Biochemist: Which surface of the target does this minibinder cover?

Structural biologist: An exposed strand and the neighbouring helices of a bacterial GIY-YIG nuclease family protein. The binder lays its own strand alongside, with helices adding contacts. All structures and outcomes here are predicted rather than measured, so real binding may differ.

Biochemist: The target sequence is: MYYVYILKLSNKQIYTGFTHNLRERIKQHQHGKAKFTSKRLPVELIHYEAYVRESDARRREKFLKTSEGKNLLKKQIRDILTEKETISMERCPSGLRSRSCPDIHRDTMGLS

The starting binder, our first template, is: PELFDKLSPEQRRIAKKMLKHMLKQLKEQGPDSENISFTFTGEEAAYLNSPIGDLIMEIIEPGSYKSQLKMMKELLAQ

A model of the two together, with the target as the first chain:
């Protein structure tokens, strides 16, 4: 099988790739071993297409890299590309003190 | 199979939920489809970066409609 896959990058752009070993290739991206995506971690696999023939997969990859192909793909998977819960923050790690964070917004008001 | 048994009970519950959504997508494409595709929700895409993702990738690796359908049905029957 031959795979065309779509990653959502940390800058919210989509990345279109081709592989015949999807499992290994996704691991490479996740571990920062792929040159283009290593600077845009974390990455998420949001869509893939499996093809019996390599030529069909290569043709689909080329199409999805065009402006027309990207536009049609974005309409097809619009909801995941526009979802805001991936930015719903498990935030306020110890090094980040944001006053907009509800759970620490009142910490100084507790001082007597 | 073996990856499923290594998941926690909560991870198995999540994996089954994901498999149900994937099975629905697979059935909508039909057995005559030459090309098989899956789209993941934001929550599902995040779980693909966890041990659940290792299981999902093993199921989809054969790539054929029949192979994936069989594996999904077998796991969901447990």
């Amino acid at each position: 099988m031959y795979y065309v896959y779509i990653l959502k990058l940390s800058n919210k752009q989509i990345y279109t790739g081709f592989t015949h070993n999807l499992r290994e290739r996704i691991k490479q991206h996740q571990h920062g071993k792929a040159k283009f995506t290593s600077k845009r971690l974390p990455v998420e696999l949001i869509h893939y297409e499996a093809y019996v023939r390599e030529s069909d997969a290569r043709r689909r990859e080329k199409f999805l890299k065009t402006s027309e192909g990207k536009n049609l793909l974005k309409k097809q998977i619009r909801d995941i590309l526009t979802e805001k819960e991936t930015i719903s923050m498990e935030r306020c790690p110890s090094g980040l003190r944001s006053r907009s964070c509800p759970d620490i917004h009142r910490d100084t008001m507790g001082l007597s | 199979p073996e990856l499923f048994d290594k998941l926690s009970p909560e991870q198995r519950r999540i994996a089954k939920k994901m498999l149900k959504h994937m099975l629905k997508q697979l059935k909508e494409q039909g057995p005559d489809s030459e090309n098989i595709s899956f789209t993941f929700t934001g929550e599902e895409a995040a779980y693909l970066n966890s041990p659940i993702g290792d299981l999902i990738m093993e199921i989809i690796e054969p790539g054929s409609y029949k192979s994936q359908l069989k594996m999904m049905k077998e796991l969901l029957a447990q």

The first candidate combines I36R, G42A and E43K. What happens?

Structural biologist: The backbones of I36 and G42 hydrogen-bond to target A50 and E83 respectively, while E43 has no lasting contact. Predicted binding is stronger, making this the template. R36 keeps the backbone bond, and A42 grazes target L81. These contacts don't reveal which change helps.

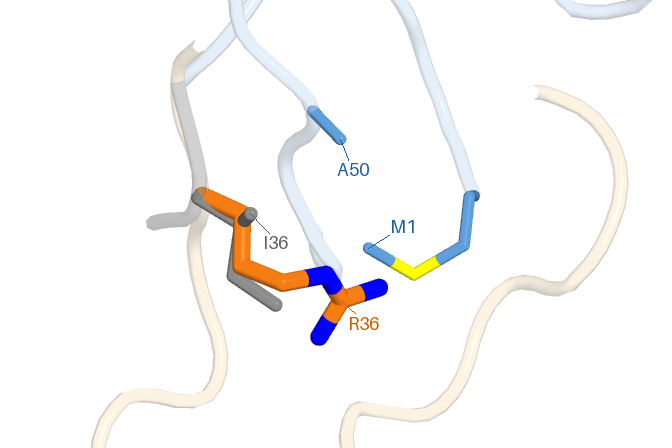
I36R near target M1 and A50, with the old side chain gray, the new one orange and target residues blue. Here and below, any dashes link polar atoms that lie close in one sampled model; a bond that most other predictions lack is treated as absent in the text.

Biochemist: What about T41L, where the threonine rests against target L81?

Structural biologist: It ranks far lower. The binder sits differently, with leucine only brushing target I46, H47 and I77. This loop may lack room for a larger residue.

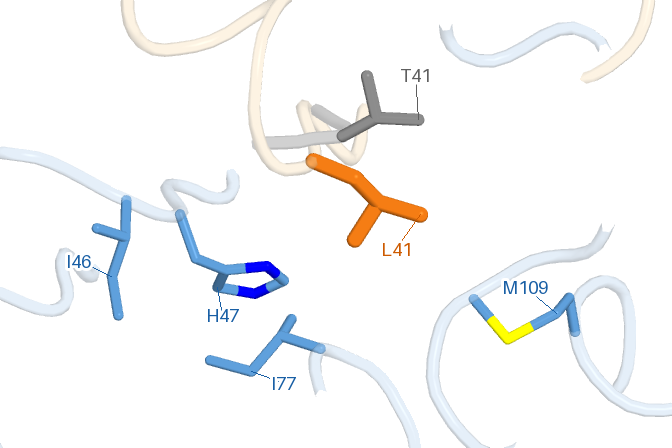
T41L near target I46, H47 and I77, with the old binder laid onto the new pose.

Biochemist: And reversing one change with R36I, where the backbone pairs with target A50?

Structural biologist: That is predicted to impair binding, so arginine stays. The pairing survives, suggesting that the side chain itself helps, perhaps through longer-range electrostatics.

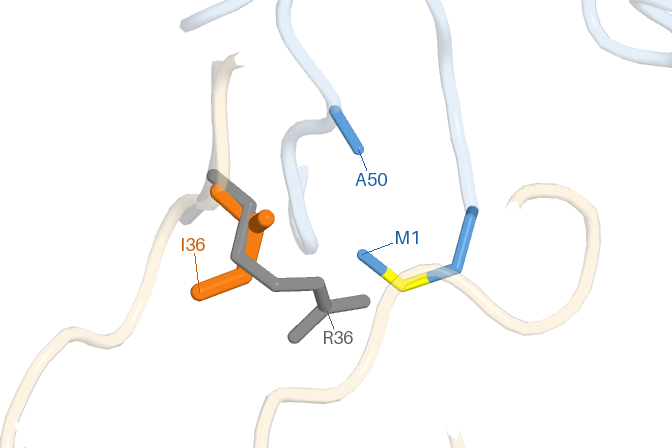
R36I beside target M1 and A50.

Biochemist: Binder E34 skims target M1 and V52. What does E34D do?

Structural biologist: Predicted binding is essentially unchanged, and the template stands. The shorter side chain settles against V52 and preserves the charge.

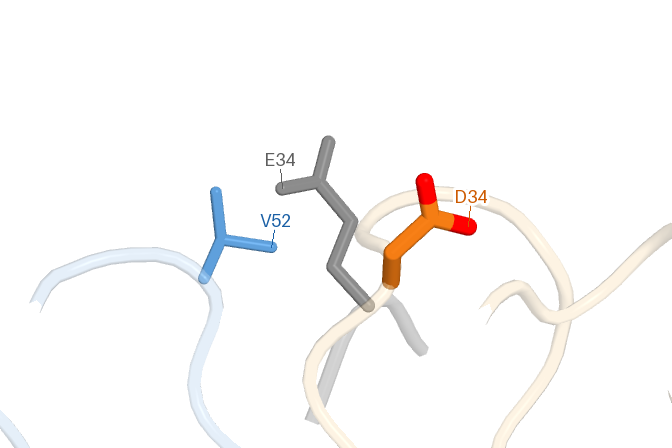
E34D beside target V52.

Biochemist: How about F38H, E58S and E61D together?

Structural biologist: F38 lies against target Y48, E58 forms a salt bridge with target R23, and E61 touches that arginine too. The candidate ranks lower. H38 keeps the strand contacts and D61 bonds to target Y3, but S58 loses the salt bridge. That loss or histidine's greater polarity could be responsible.

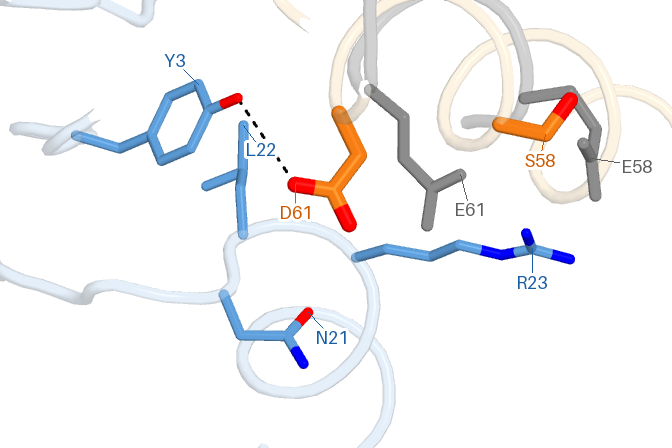
E61D and E58S near target Y3, N21, L22 and R23.

Biochemist: What of F40Y with E61Q? F40 nestles among target L45, I46 and Y48, and E61 meets target R23.

Structural biologist: It ranks about level and isn't kept. Both replacements retain those contacts, so position 40 seems to accept another aromatic ring.

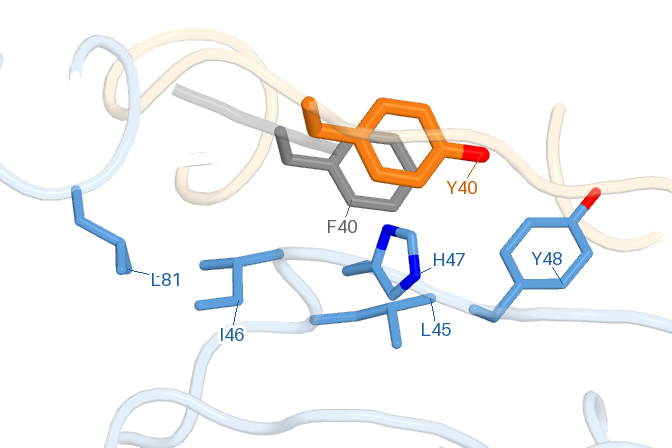
F40Y among target L45, I46, H47, Y48 and L81.

Biochemist: And F38H with A42V, where F38 meets target Y48 and A42 grazes target L81?

Structural biologist: Predicted binding is weaker, although valine reaches target I80 and E83 and histidine keeps the strand bonds. Histidine may offer Y48 a poorer hydrophobic partner, but its effect isn't isolated.

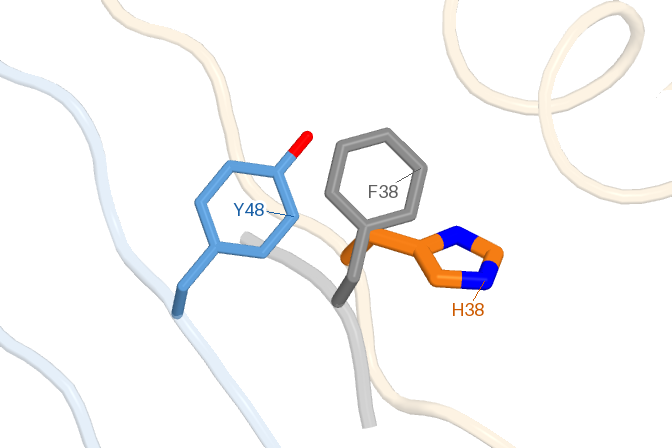
F38H beside target Y48.

Biochemist: Binder M57 leans on target R23 and I26. How does M57I fare?

Structural biologist: It ranks far lower, and the binder cannot be placed reliably. Branched isoleucine may fit badly where flexible methionine reaches toward the target helix.

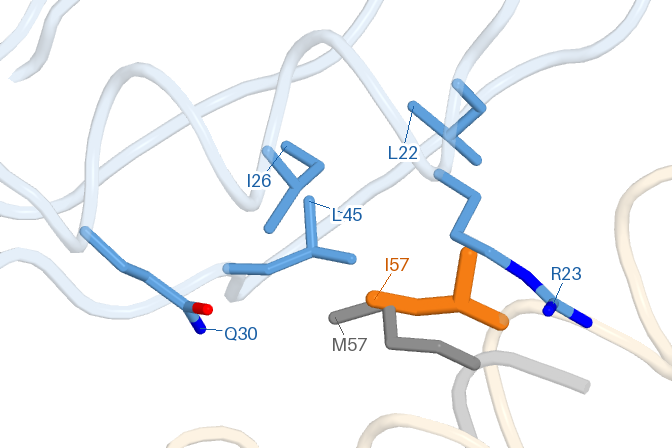
M57I with target L22, R23, I26, Q30 and L45.

Biochemist: What about Q11E, K20R and K73E, all at positions without lasting target contacts?

Structural biologist: Predicted binding holds steady, and the template stays. The replacements don't engage the target either, which probably explains it.

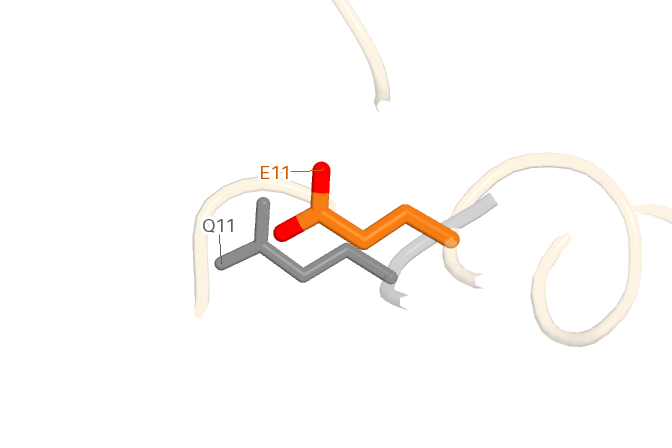
Q11E, with no target residue close enough to draw.

Biochemist: And T41Y, replacing the threonine against target L81?

Structural biologist: It is predicted to impair binding. Tyrosine meets target H47 and Q76 in an altered pose. As with leucine, extra bulk seems to displace the binder.

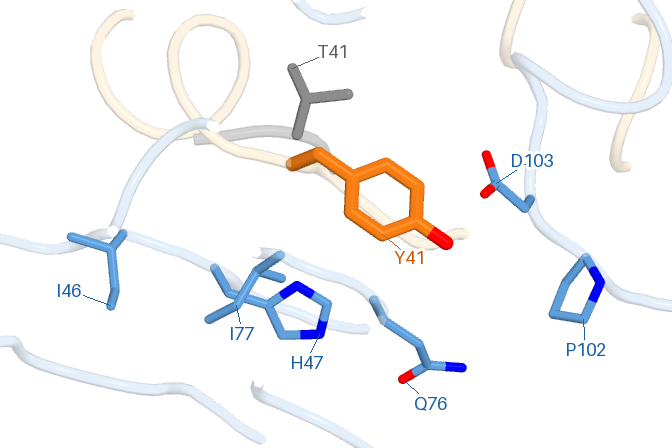
T41Y near target H47, Q76 and I77, with the old binder laid onto the new pose.

Biochemist: Neither binder R13 nor I59 consistently touches the target. What do R13K and I59V do?

Structural biologist: Together they are predicted to improve binding, and both enter the template. V59 just brushes target Y48, and binder E61 gains a backbone hydrogen bond to target Y3. That bond also appears in lower-ranking candidates, so the cause is unclear.

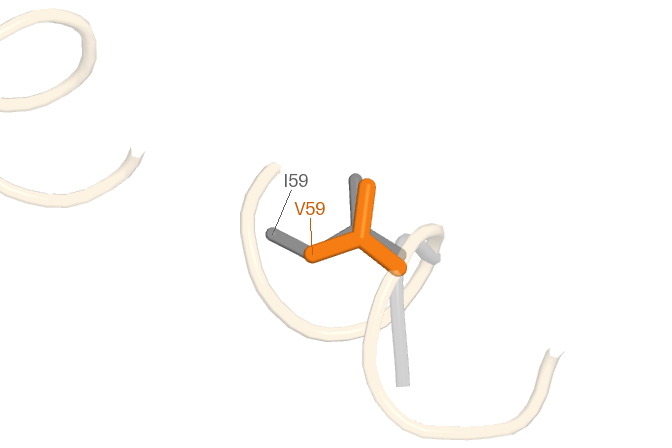
I59V, with no target residue close enough to draw.

Biochemist: How about R36D with I60W?

Structural biologist: R36 pairs with target A50, while I60 sits against target L22 and Y48. Predicted binding is far weaker, with no dependable placement. Charge reversal, tryptophan's bulk or both could be the cause.

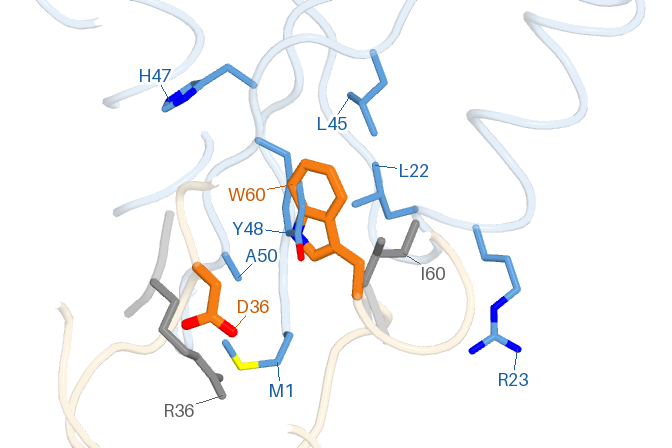
I60W and R36D laid onto the earlier pose, near target L22, Y48 and A50.

Biochemist: And I60E with Q68V? I60 contacts target L22 and Y48, and Q68 only skims that tyrosine.

Structural biologist: It ranks about the same and isn't adopted. E60 hydrogen-bonds to target Y3 and Y48, V68 makes no lasting contact, and binder D54 gains a salt bridge to target K27. These polar gains may offset contacts lost by binder positions 60 and 61.

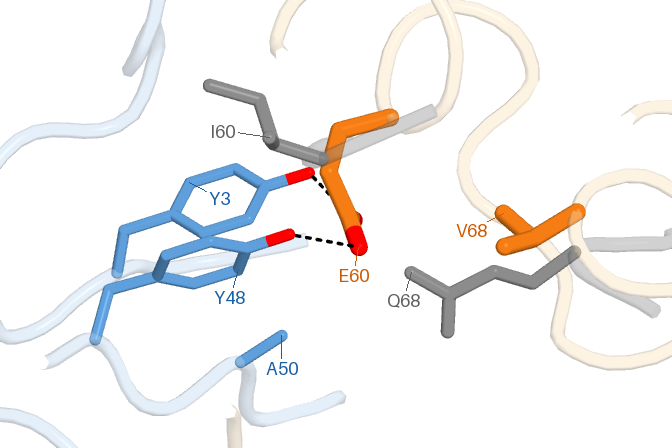
I60E and Q68V near target Y3, Y48 and A50, with the old binder laid onto the new pose.

Biochemist: What happens with E28I, N35Y and N49Y?

Structural biologist: E28 has no stable contact, N35 hydrogen-bonds to target V52, and N49 to target Q30 and V43. The candidate ranks far lower. The tyrosines touch the target, but the V52 and Q30 bonds vanish, and binder F40 loses target Y48. Compact asparagines probably suit these sites better, though no change is isolated.

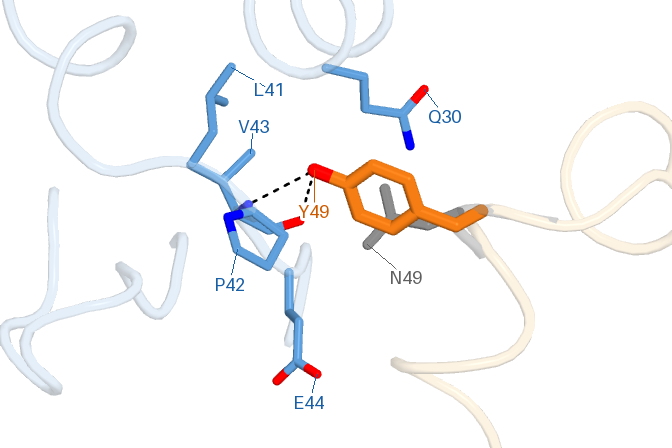
N49Y near target Q30, P42 and V43.

Biochemist: And P1S, at a terminus with no regular target contact?

Structural biologist: It ranks higher and becomes the template. Serine makes no persistent contact either, so the interface doesn't explain the gain.

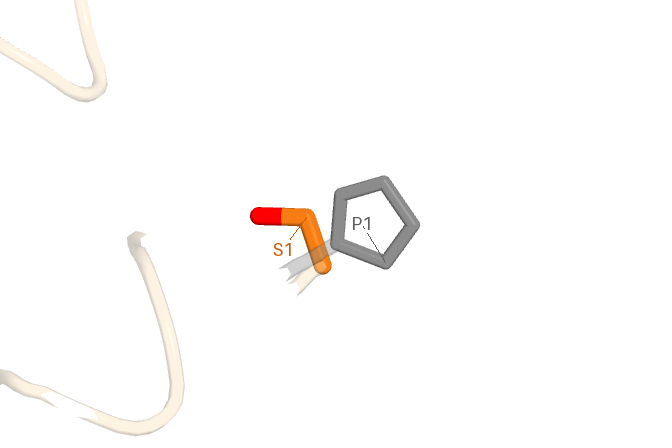
P1S, with no target residue close enough to draw.

Biochemist: What about R36I, S37L and F38H, where the old residues meet target A50, E49 and Y48 respectively?

Structural biologist: Predicted binding is much weaker. The strands stay paired and H38 adds a hydrogen bond to Y48, but binder I60 loses its own bond there and its contact with target L22. R36I is unfavorable alone, and the other changes may compound it.

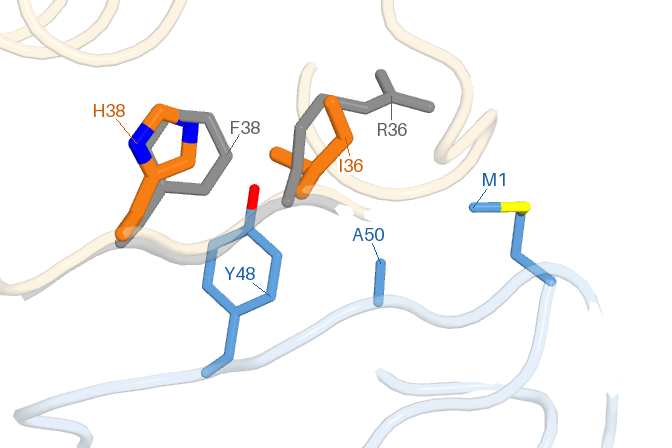
F38H and R36I near target M1, Y48 and A50.

Biochemist: And F40L with I60E? F40 contacts target L45, I46 and Y48, and I60 contacts target L22 and Y48.

Structural biologist: This ranks far lower. E60 again bonds to target Y3 and Y48, but L40 no longer reaches Y48. Since I60E is tolerated alongside Q68V, losing the aromatic ring is the likelier cause.

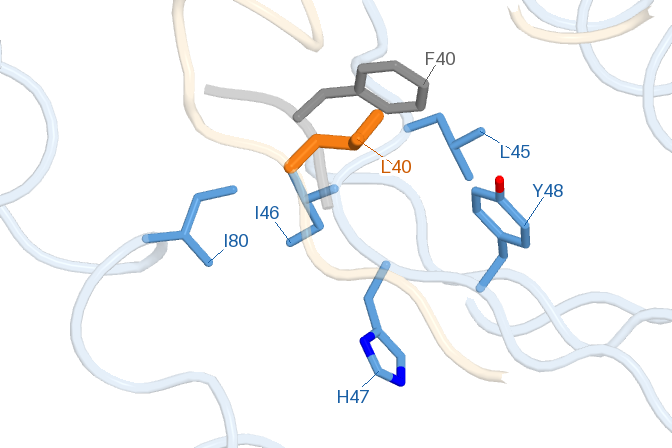
F40L among target L45, I46, H47, Y48 and I80.

Biochemist: Which candidate is best overall?

Structural biologist: The template carrying P1S, R13K, I36R, G42A, E43K and I59V. It ranks far higher than the start, with a confidently predicted interface.

Its sequence is: SELFDKLSPEQRKIAKKMLKHMLKQLKEQGPDSENRSFTFTAKEAAYLNSPIGDLIMEVIEPGSYKSQLKMMKELLAQ

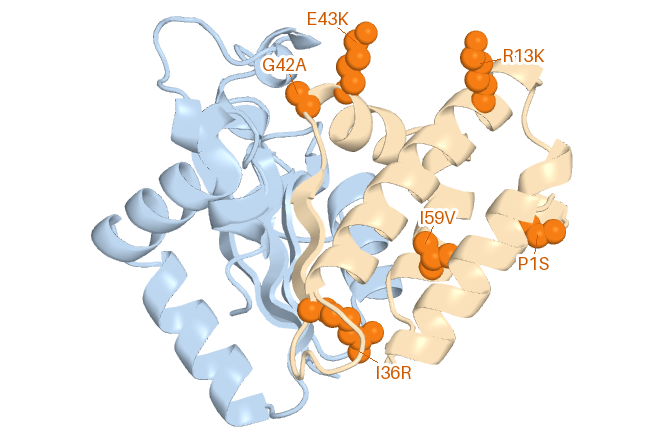
The final complex, with the target pale blue, the binder pale orange and side chains that differ from the start as orange spheres.

Biochemist: So what does this target want from a binder?

Structural biologist: The predictions favor a strand whose positions 36, 38 and 40 pair with the backbone of target A50, Y48 and I46. Side chains matter even when that pairing holds: arginine is preferred to isoleucine at 36, and combined changes point to phenylalanine at 38 and an aromatic ring at 40, both covering target Y48.

Around that strand, they favor small threonine at 41, flexible methionine at 57 against target R23 and I26, and probably hydrogen-bonding asparagines at 35 and 49 and a salt-bridging glutamate at 58. Binder position 60 takes isoleucine, with glutamate tolerated in one combination.

They argue against bulk at 41 and isoleucine at 57 and, less certainly, against aspartate at 36, histidine at 38, leucine at 40 and tryptophan at 60.